# Reading the interface between a minibinder and UbiT

UbiT is an accessory factor in ubiquinone biosynthesis, and the target here was its SCP2 domain from Escherichia coli O6:H1. The binding site spanned helices and beta strands rich in nonpolar side chains, with some charged residues among them.

Target sequence: LDDGELEFLEGRWLSIHVRDIDLQWFTSVVNGKLVVSQNAQADVSFSADASDLLMIAARKQDPDTLFFQRRLVIEGDTELGLYVKNLMD

The starting design, a 72-residue minibinder with four helices and a short strand: QNLKYAPAGPPALIAGRVVDRTRELGVDDMDEFERVYKRVASVVREVLDRKGEIEVDELIEVIEEALDRILN

Predicted structure:
């Protein structure tokens, strides 16, 4: 992992809630390392179905389309959330 | 391995690895991706329920071990 790519998340928490299987985890950067936690206060939250995340990964759909269709929902610090969404593209 | 989804968090990271690993075996089927995803996610949930917090490097190891077992 490239430290420069992680700086945007240092000291801030991102959550993704996978709606269809009710999973939620929190991600941040602490001392230059990505960590995952069961419990945190999210600065930005994403909500999506697992099938939609898989479509992004398979390159069968782009995050912008899912965002505008309200299938990928972003709440909280929207500027941070849009940055993360663009990393997935 | 380049894991571009790691900064987006575990649900996205799992999705990326499931697609990549399943396609390496010649399977490009959304239903199969979803079945594998749910199995990997269950393993990750168990680990995080026990540990509370882990570094992404450890999470990657958990994901790859689960995929090795599921896809072998």
């Amino acid at each position: 992992l490239d430290d420069g790519e992680l700086e945007f998340l240092e000291g801030r928490w991102l959550s993704i809630h996978v709606r269809d299987i009710d999973l939620q985890w929190f991600t941040s950067v602490v001392n230059g390392k990505l960590v995952v936690s069961q419990n945190a206060q999210a600065d930005v939250s994403f909500s999506a179905d697992a099938s939609d995340l898989l479509m992004i990964a398979a390159r069968k759909q782009d995050p912008d389309t899912l965002f505008f269709q309200r299938r990928l929902v972003i709440e909280g610090d929207t500027e941070l959330g849009l940055y993360v969404k663009n990393l997935m593209d | 391995q380049n894991l571009k989804y790691a900064p987006a968090g575990p649900p996205a990271l799992i999705a990326g690895r499931v697609v990549d690993r399943t396609r390496e075996l010649g399977v490009d089927d959304m239903d199969e991706f979803e079945r594998v995803y749910k199995r990997v996610a269950s393993v990750v949930r168990e680990v995080l329920d026990r540990k509370g917090e882990i570094e992404v490097d450890e999470l990657i190891e958990v994901i790859e071990e689960a995929l090795d077992r599921i896809l072998n």

All structures and binding outcomes described here were computed, not measured. A script made each variant by mutating the best design so far, called the template.

## Helices 1 and 2 and their neighbors

Alanine in place of Pro7, in the binder's helix 1, left predicted binding unchanged. Proline had rested against target Phe8, whereas alanine only grazed it and the surrounding leucines. The ring seemed dispensable, but the starting design remained the template.

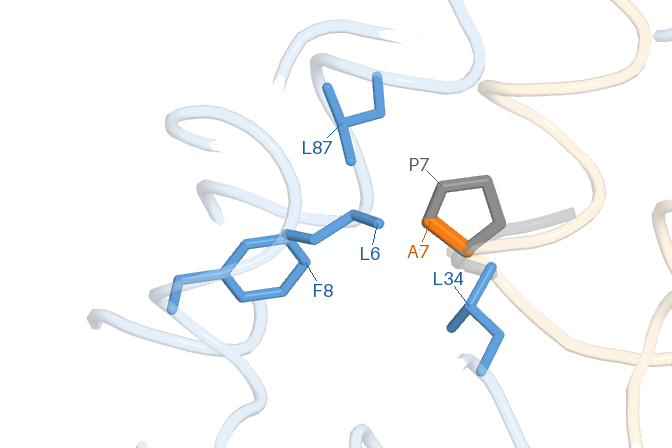
Alanine (orange) in place of binder Pro7 (gray), with target Leu6, Phe8, Leu34 and Leu87 in blue. Each close-up shows one of several predicted models, with close polar atoms joined by dashes; the text counts only contacts that most of the models share.

The next variant put arginine in place of Lys4, valine in place of Tyr5, threonine in place of Pro11 and histidine in place of Gly52, a set predicted to be harmless. Valine gave up tyrosine's packing against target Ala57 and Met88, while the loop histidine added hydrogen bonds to target Ser37 and Gln38. Threonine kept proline's partners, and arginine hardly reached the target. Gains and losses may have cancelled.

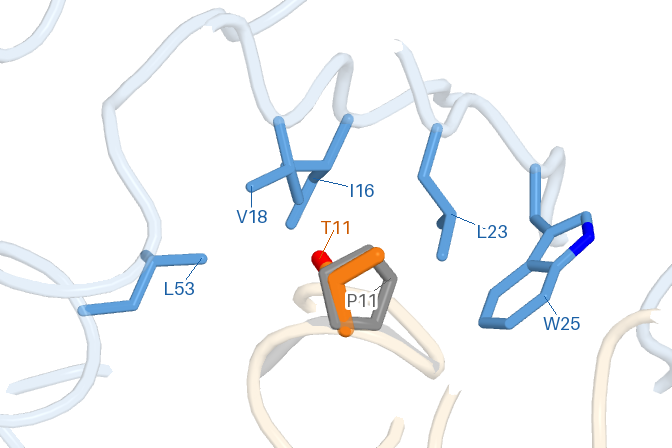
Threonine in place of binder Pro11, with target Ile16, Val18 and Trp25.

Glutamate in place of Pro7, with leucine in place of Glu34, made no real difference to the modelled interaction. The new glutamate lay against target Leu1 and Leu6 but approached the negative Glu5. In helix 3, leucine removed a similar charge conflict with target Asp20 and met target Leu54, so one repulsion was perhaps traded for another.

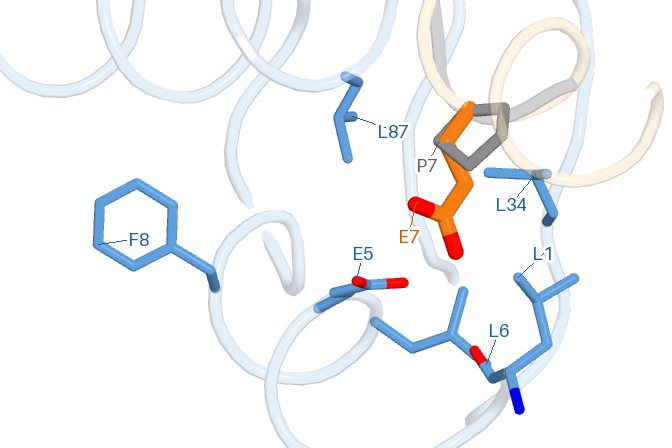
Glutamate in place of binder Pro7, with target Leu1, Glu5, Leu6 and Phe8.

The calculation was indifferent to alanine in place of Gly16 in helix 2. Alanine generally suits a helix better than glycine, but both residues only skimmed target Ala57.

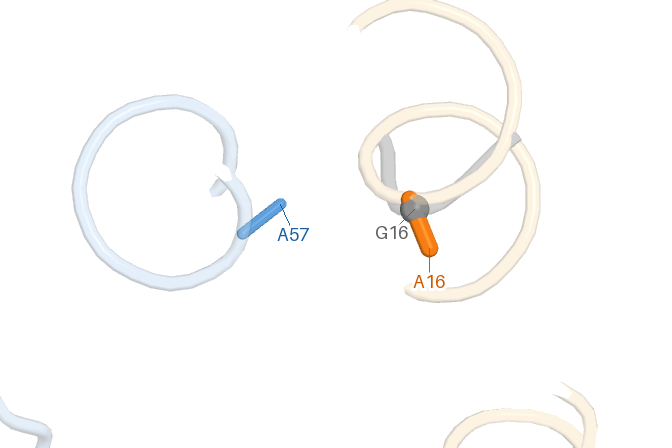
Alanine in place of binder Gly16, with target Ala57.

Glutamine in place of Pro11, also in helix 2, improved predicted binding. Like proline, it nestled against target Ile16, Val18 and Trp25, but it also formed a hydrogen bond to the backbone of Ile16. Its amide can satisfy a backbone polar group amid nonpolar side chains, which probably explains the gain. Elsewhere, binder Leu59 settled against target Val36. This variant became the template.

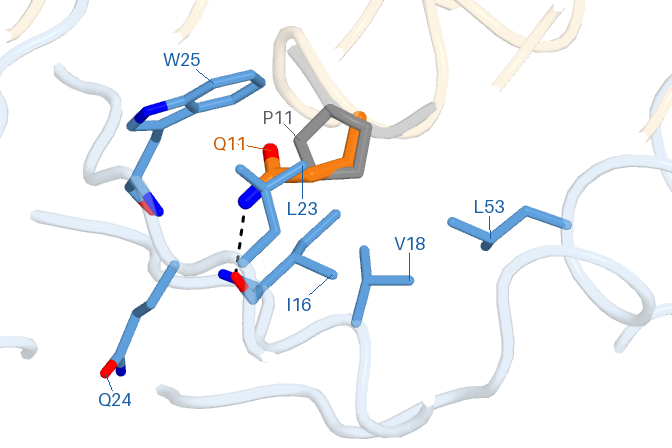
Glutamine in place of binder Pro11, with target Ile16, Val18, Leu23 and Trp25.

## Helix 1, the loop and the short strand

Leucine in place of Pro7, histidine in place of Leu48, valine in place of Ile54 and tyrosine in place of Val56 together left predicted binding where it was. Leucine and tyrosine spread over more target surface, and histidine hydrogen-bonded to target Trp25. However, backbone hydrogen bonds to target Leu34, Val36 and Gln38 disappeared in and around the binder's strand. Losing that pairing may have offset the new side-chain contacts.

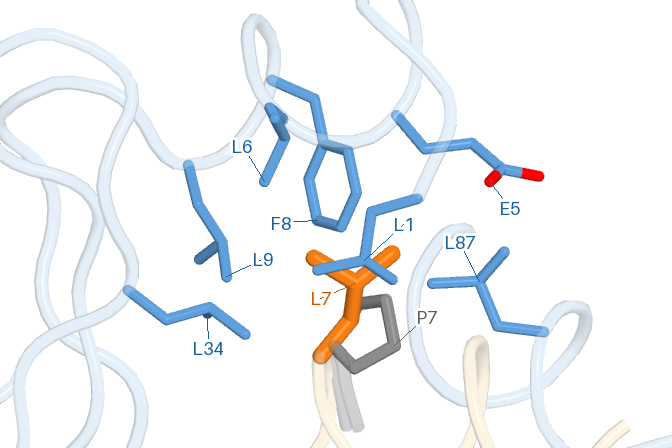
Leucine in place of binder Pro7, with target Leu1, Glu5, Leu6 and Leu87.

A variant with alanine in place of Pro7, tyrosine in place of Phe33, proline in place of Gly52 and arginine in place of Glu53 was slightly favored by the calculation. The first three kept their predecessors' contacts with target Phe8, Leu54 and Gln38, respectively. In the strand, arginine lay against target Trp13, where glutamate had met Ser37, and binder Gln11 gained a hydrogen bond to the backbone of target Trp25. Arginine often pairs well with aromatic rings and proline can stiffen a loop, but no single mutation could be credited. All four entered the template.

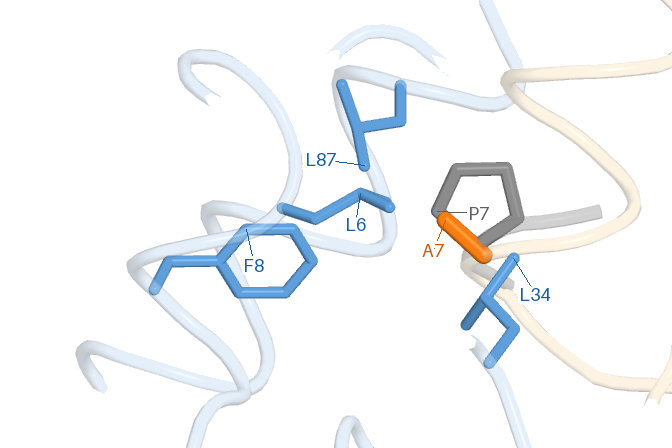
Alanine in place of binder Pro7, with target Leu6, Phe8, Leu34 and Leu87.

Arginine in place of Leu3 was predicted to be neither helpful nor harmful. It exchanged a nonpolar contact with target Leu1 for salt bridges to target Asp2 and Glu5. Near the chain ends, water may have competed well for those charges.

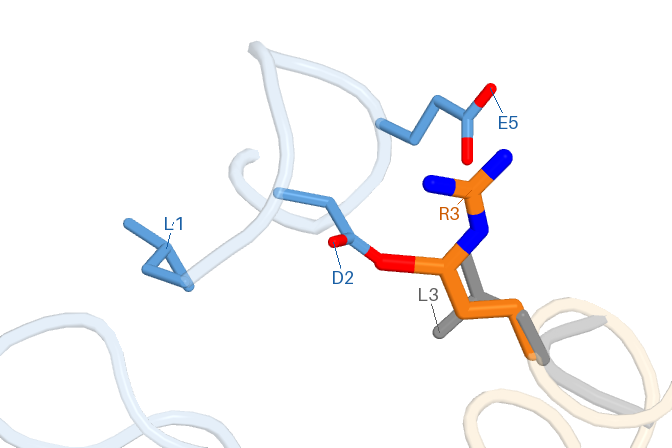
Arginine in place of binder Leu3, with target Leu1, Asp2 and Glu5.

With valine in place of both Arg53 and Leu59, the modelled interaction held steady. Binder position 53 switched from target Trp13 to Val35, while the shorter side chain in helix 4 nearly lost touch with target Val36. The arginine–tryptophan contact therefore did not appear essential.

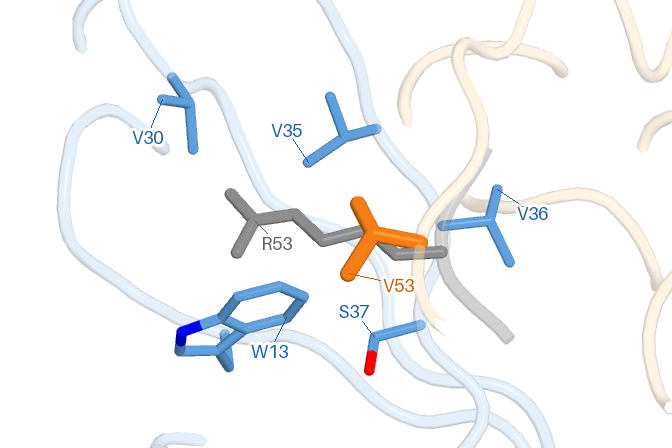
Valine in place of binder Arg53, with target Trp13, Val35 and Ser37.

Valine in place of Ile54, now on its own, did not shift predicted binding. The backbone hydrogen bond to target Val36 survived, as might be expected when one strand-friendly, branched residue replaces another. Valine alone was thus not enough to disrupt the pairing in this template.

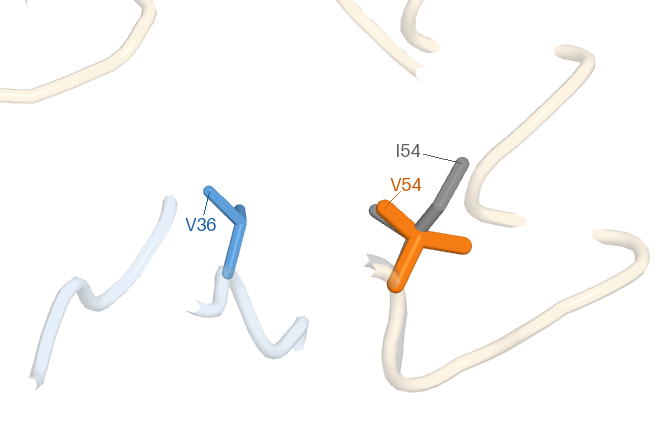
Valine in place of binder Ile54, with target Val36.

## Helices 2 and 3 along the target's strands and helices

Predicted binding was reduced by a variant with isoleucine in place of Ala7, proline in place of Gln11, leucine in place of Glu34 and glycine in place of Pro52. Isoleucine widened the nonpolar contact, leucine still met target Leu54, and glycine kept the backbone bond to target Gln38. Proline, though, lost glutamine's hydrogen bonds to the backbone of target Ile16 and Trp25, along with its contact with Leu23. Given the earlier result for glutamine alone, this was the likeliest cause. The template was kept.

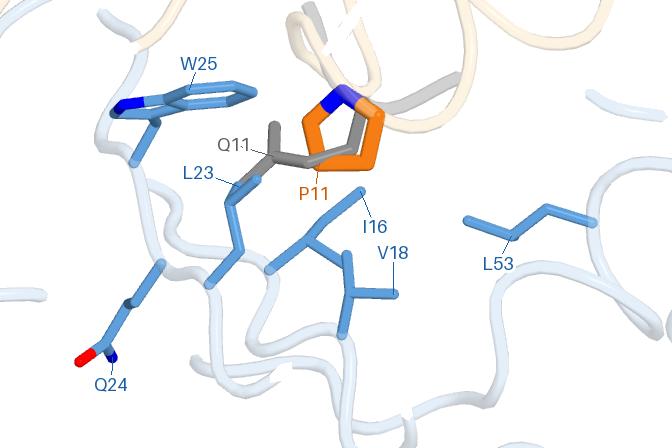
Proline in place of binder Gln11, with target Ile16, Val18, Leu23 and Trp25.

Methionine in place of Ala12, together with leucine in place of Glu34, was predicted to boost binding. Alanine had scarcely reached the target from helix 2, whereas methionine extended to target Leu53, Ile56, Ala57 and Met88. Its long, flexible side chain plausibly filled a nonpolar hollow. The new leucine touched target Ala50 and Leu54, where glutamate had touched Ser51 and Leu54. This variant could not separate their contributions, and both were carried into the template.

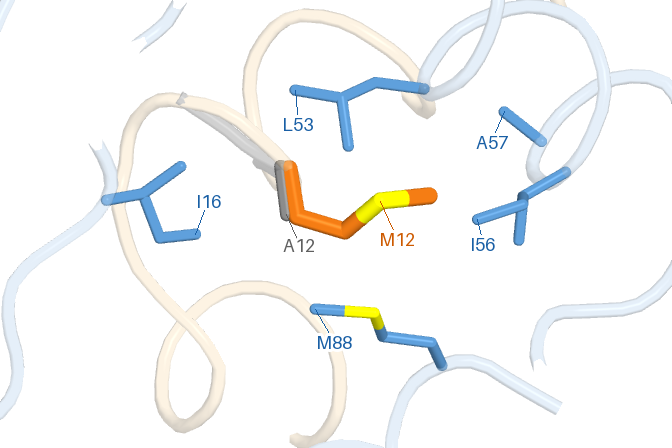
Methionine in place of binder Ala12, with target Leu53, Ile56, Ala57 and Met88.

The modelled interaction got weaker with phenylalanine in place of Ile14 and arginine in place of Glu55. Phenylalanine stayed on target Trp25 and also reached Leu23, while binder Gln11 lost its contact with that leucine and its hydrogen bond to the tryptophan's backbone. In the strand, arginine brought a positive charge up against target Lys33. Crowding, repulsion or both could have been responsible, and neither mutation was kept.

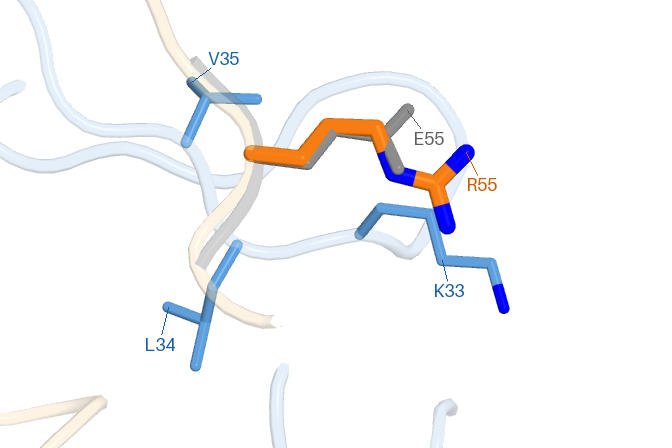
Arginine in place of binder Glu55, with target Lys33, Leu34 and Val35.

Serine in place of Lys38 and phenylalanine in place of Val44, both in helix 3, were slightly disfavored as a pair by the calculation. Serine lost most of lysine's contact with target Ile21, and phenylalanine found no partner beyond target Trp25, which valine already touched. Helix 1 also shed some packing, so the small cost had several possible sources.

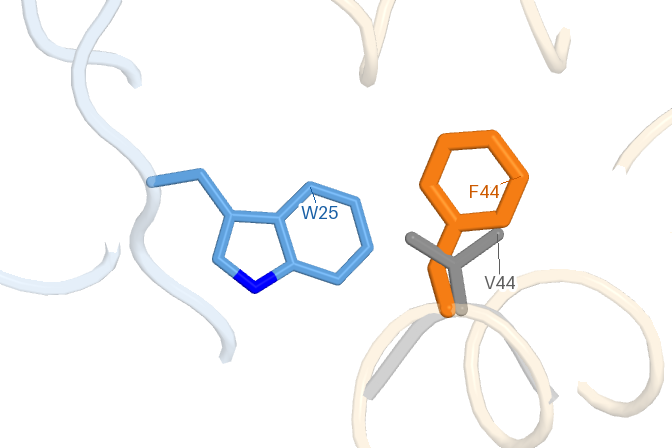
Phenylalanine in place of binder Val44, with target Trp25.

Threonine in place of Asp49, toward the end of helix 3, was predicted to be harmless. Aspartate's hydrogen bond to target Gln38 gave way to a glancing contact, suggesting that the bond contributed little.

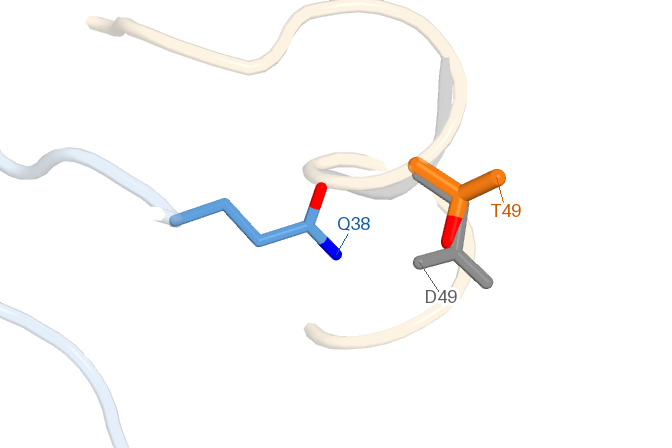
Threonine in place of binder Asp49, with target Gln38.

Alanine in place of Met12 was predicted to diminish binding. Contacts with target Leu53, Ile56 and Ala57 vanished, leaving only a faint touch on Met88. Because binder Leu34 was still present, this reversal isolated the methionine and supported the idea that filling this space mattered. Met12 stayed in the template.

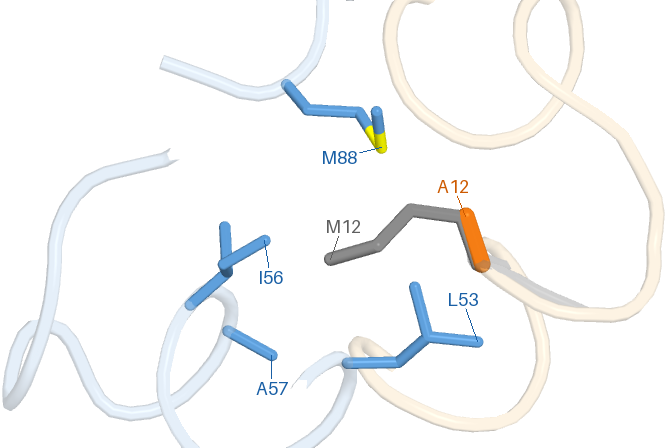
Alanine in place of binder Met12, with target Leu53, Ile56, Ala57 and Met88.

## Around the rim of the interface

Predicted binding was unchanged with valine in place of Pro52. Either residue made the loop's hydrogen bond to target Gln38, as glycine and histidine also had. That bond joined backbone to backbone, which may explain the tolerance.

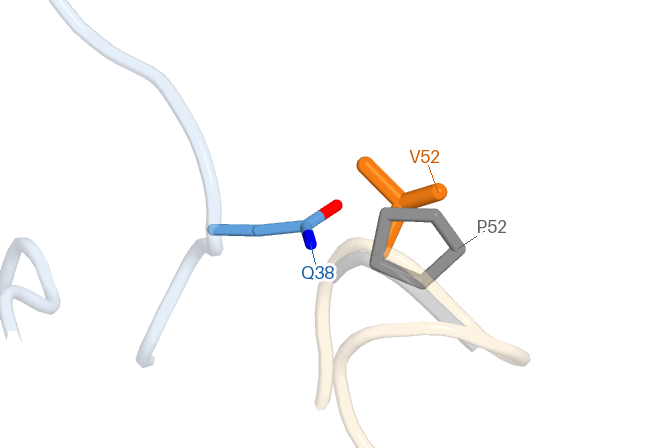
Valine in place of binder Pro52, with target Gln38.

Isoleucine in place of Ala7, tried alone, was neither favored nor disfavored by the calculation. It added target Leu6 and Leu87 to alanine's partners, target Phe8 and Leu34. The contacts did not explain why this extra packing brought no benefit.

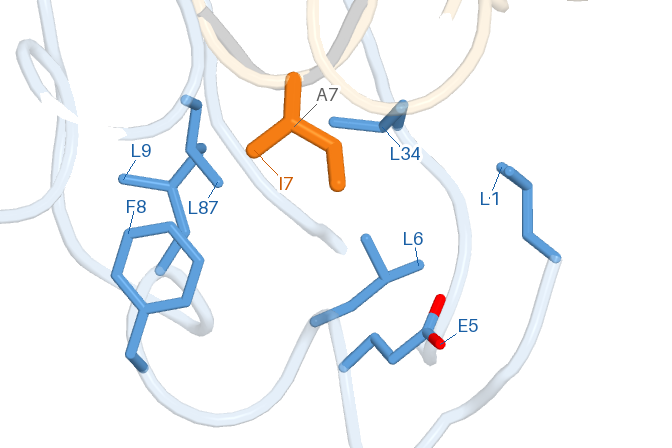
Isoleucine in place of binder Ala7, with target Leu6, Phe8, Leu34 and Leu87.

Tryptophan in place of Tyr33 left the modelled interaction about as strong as before. The larger ring in helix 3 kept target Leu54 and reached Ala58 and Lys60. Meanwhile, binder Met30 lost contact with that lysine, and binder Arg45 lost its hydrogen bond to the backbone of target Ile21, possibly balancing the gain.

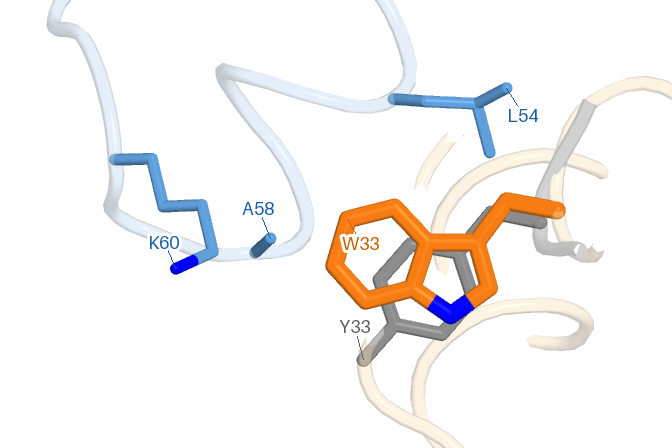
Tryptophan in place of binder Tyr33, with target Leu54, Ala58 and Lys60.

## The whole interface

The best design was the template carrying Ala7, Gln11, Met12, Tyr33, Leu34, Pro52 and Arg53. Its predicted binding was greatly improved over the start, and its interface was modelled with confidence.

Final sequence: QNLKYAAAGPQMLIAGRVVDRTRELGVDDMDEYLRVYKRVASVVREVLDRKPRIEVDELIEVIEEALDRILN

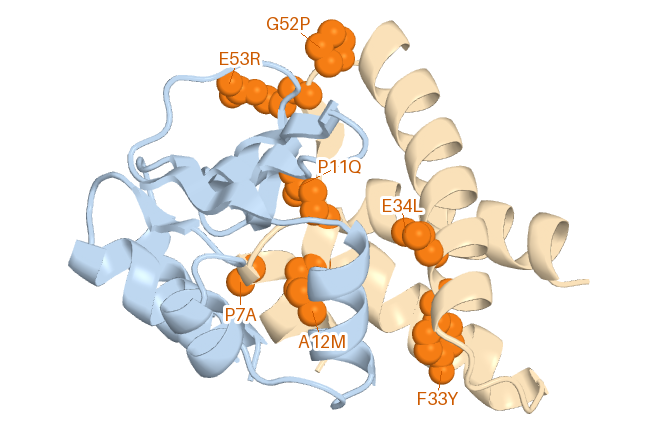
The final complex, with the target in pale blue, the binder in pale orange and side chains that differ from the start as orange spheres.

The predictions pointed most clearly to adjacent positions in the binder's helix 2. At position 11 they favored glutamine, which lay among target Ile16, Val18, Leu23 and Trp25 while hydrogen-bonding to the target backbone. At position 12 they favored the long, nonpolar methionine, which reached target Leu53, Ile56, Ala57 and Met88.

Around that pair, the favored design covered target Trp25 with binder Pro10, Ile14, Val44 and Leu48, and target Leu54 with nonpolar and aromatic side chains from helices 2 and 3. Binder positions 52, 54 and 56 paired with the target's strand through their backbones. Positions 3, 7, 49, 52 and 53 accepted varied side chains, and extra salt bridges or packing from helix 1 brought no predicted gain.

The calculations argued against proline at binder position 11 and alanine at 12. With less certainty, because the mutations came in pairs, they also disfavored phenylalanine at 14 or 44, a positive charge at 55 beside target Lys33, and a short side chain at 38.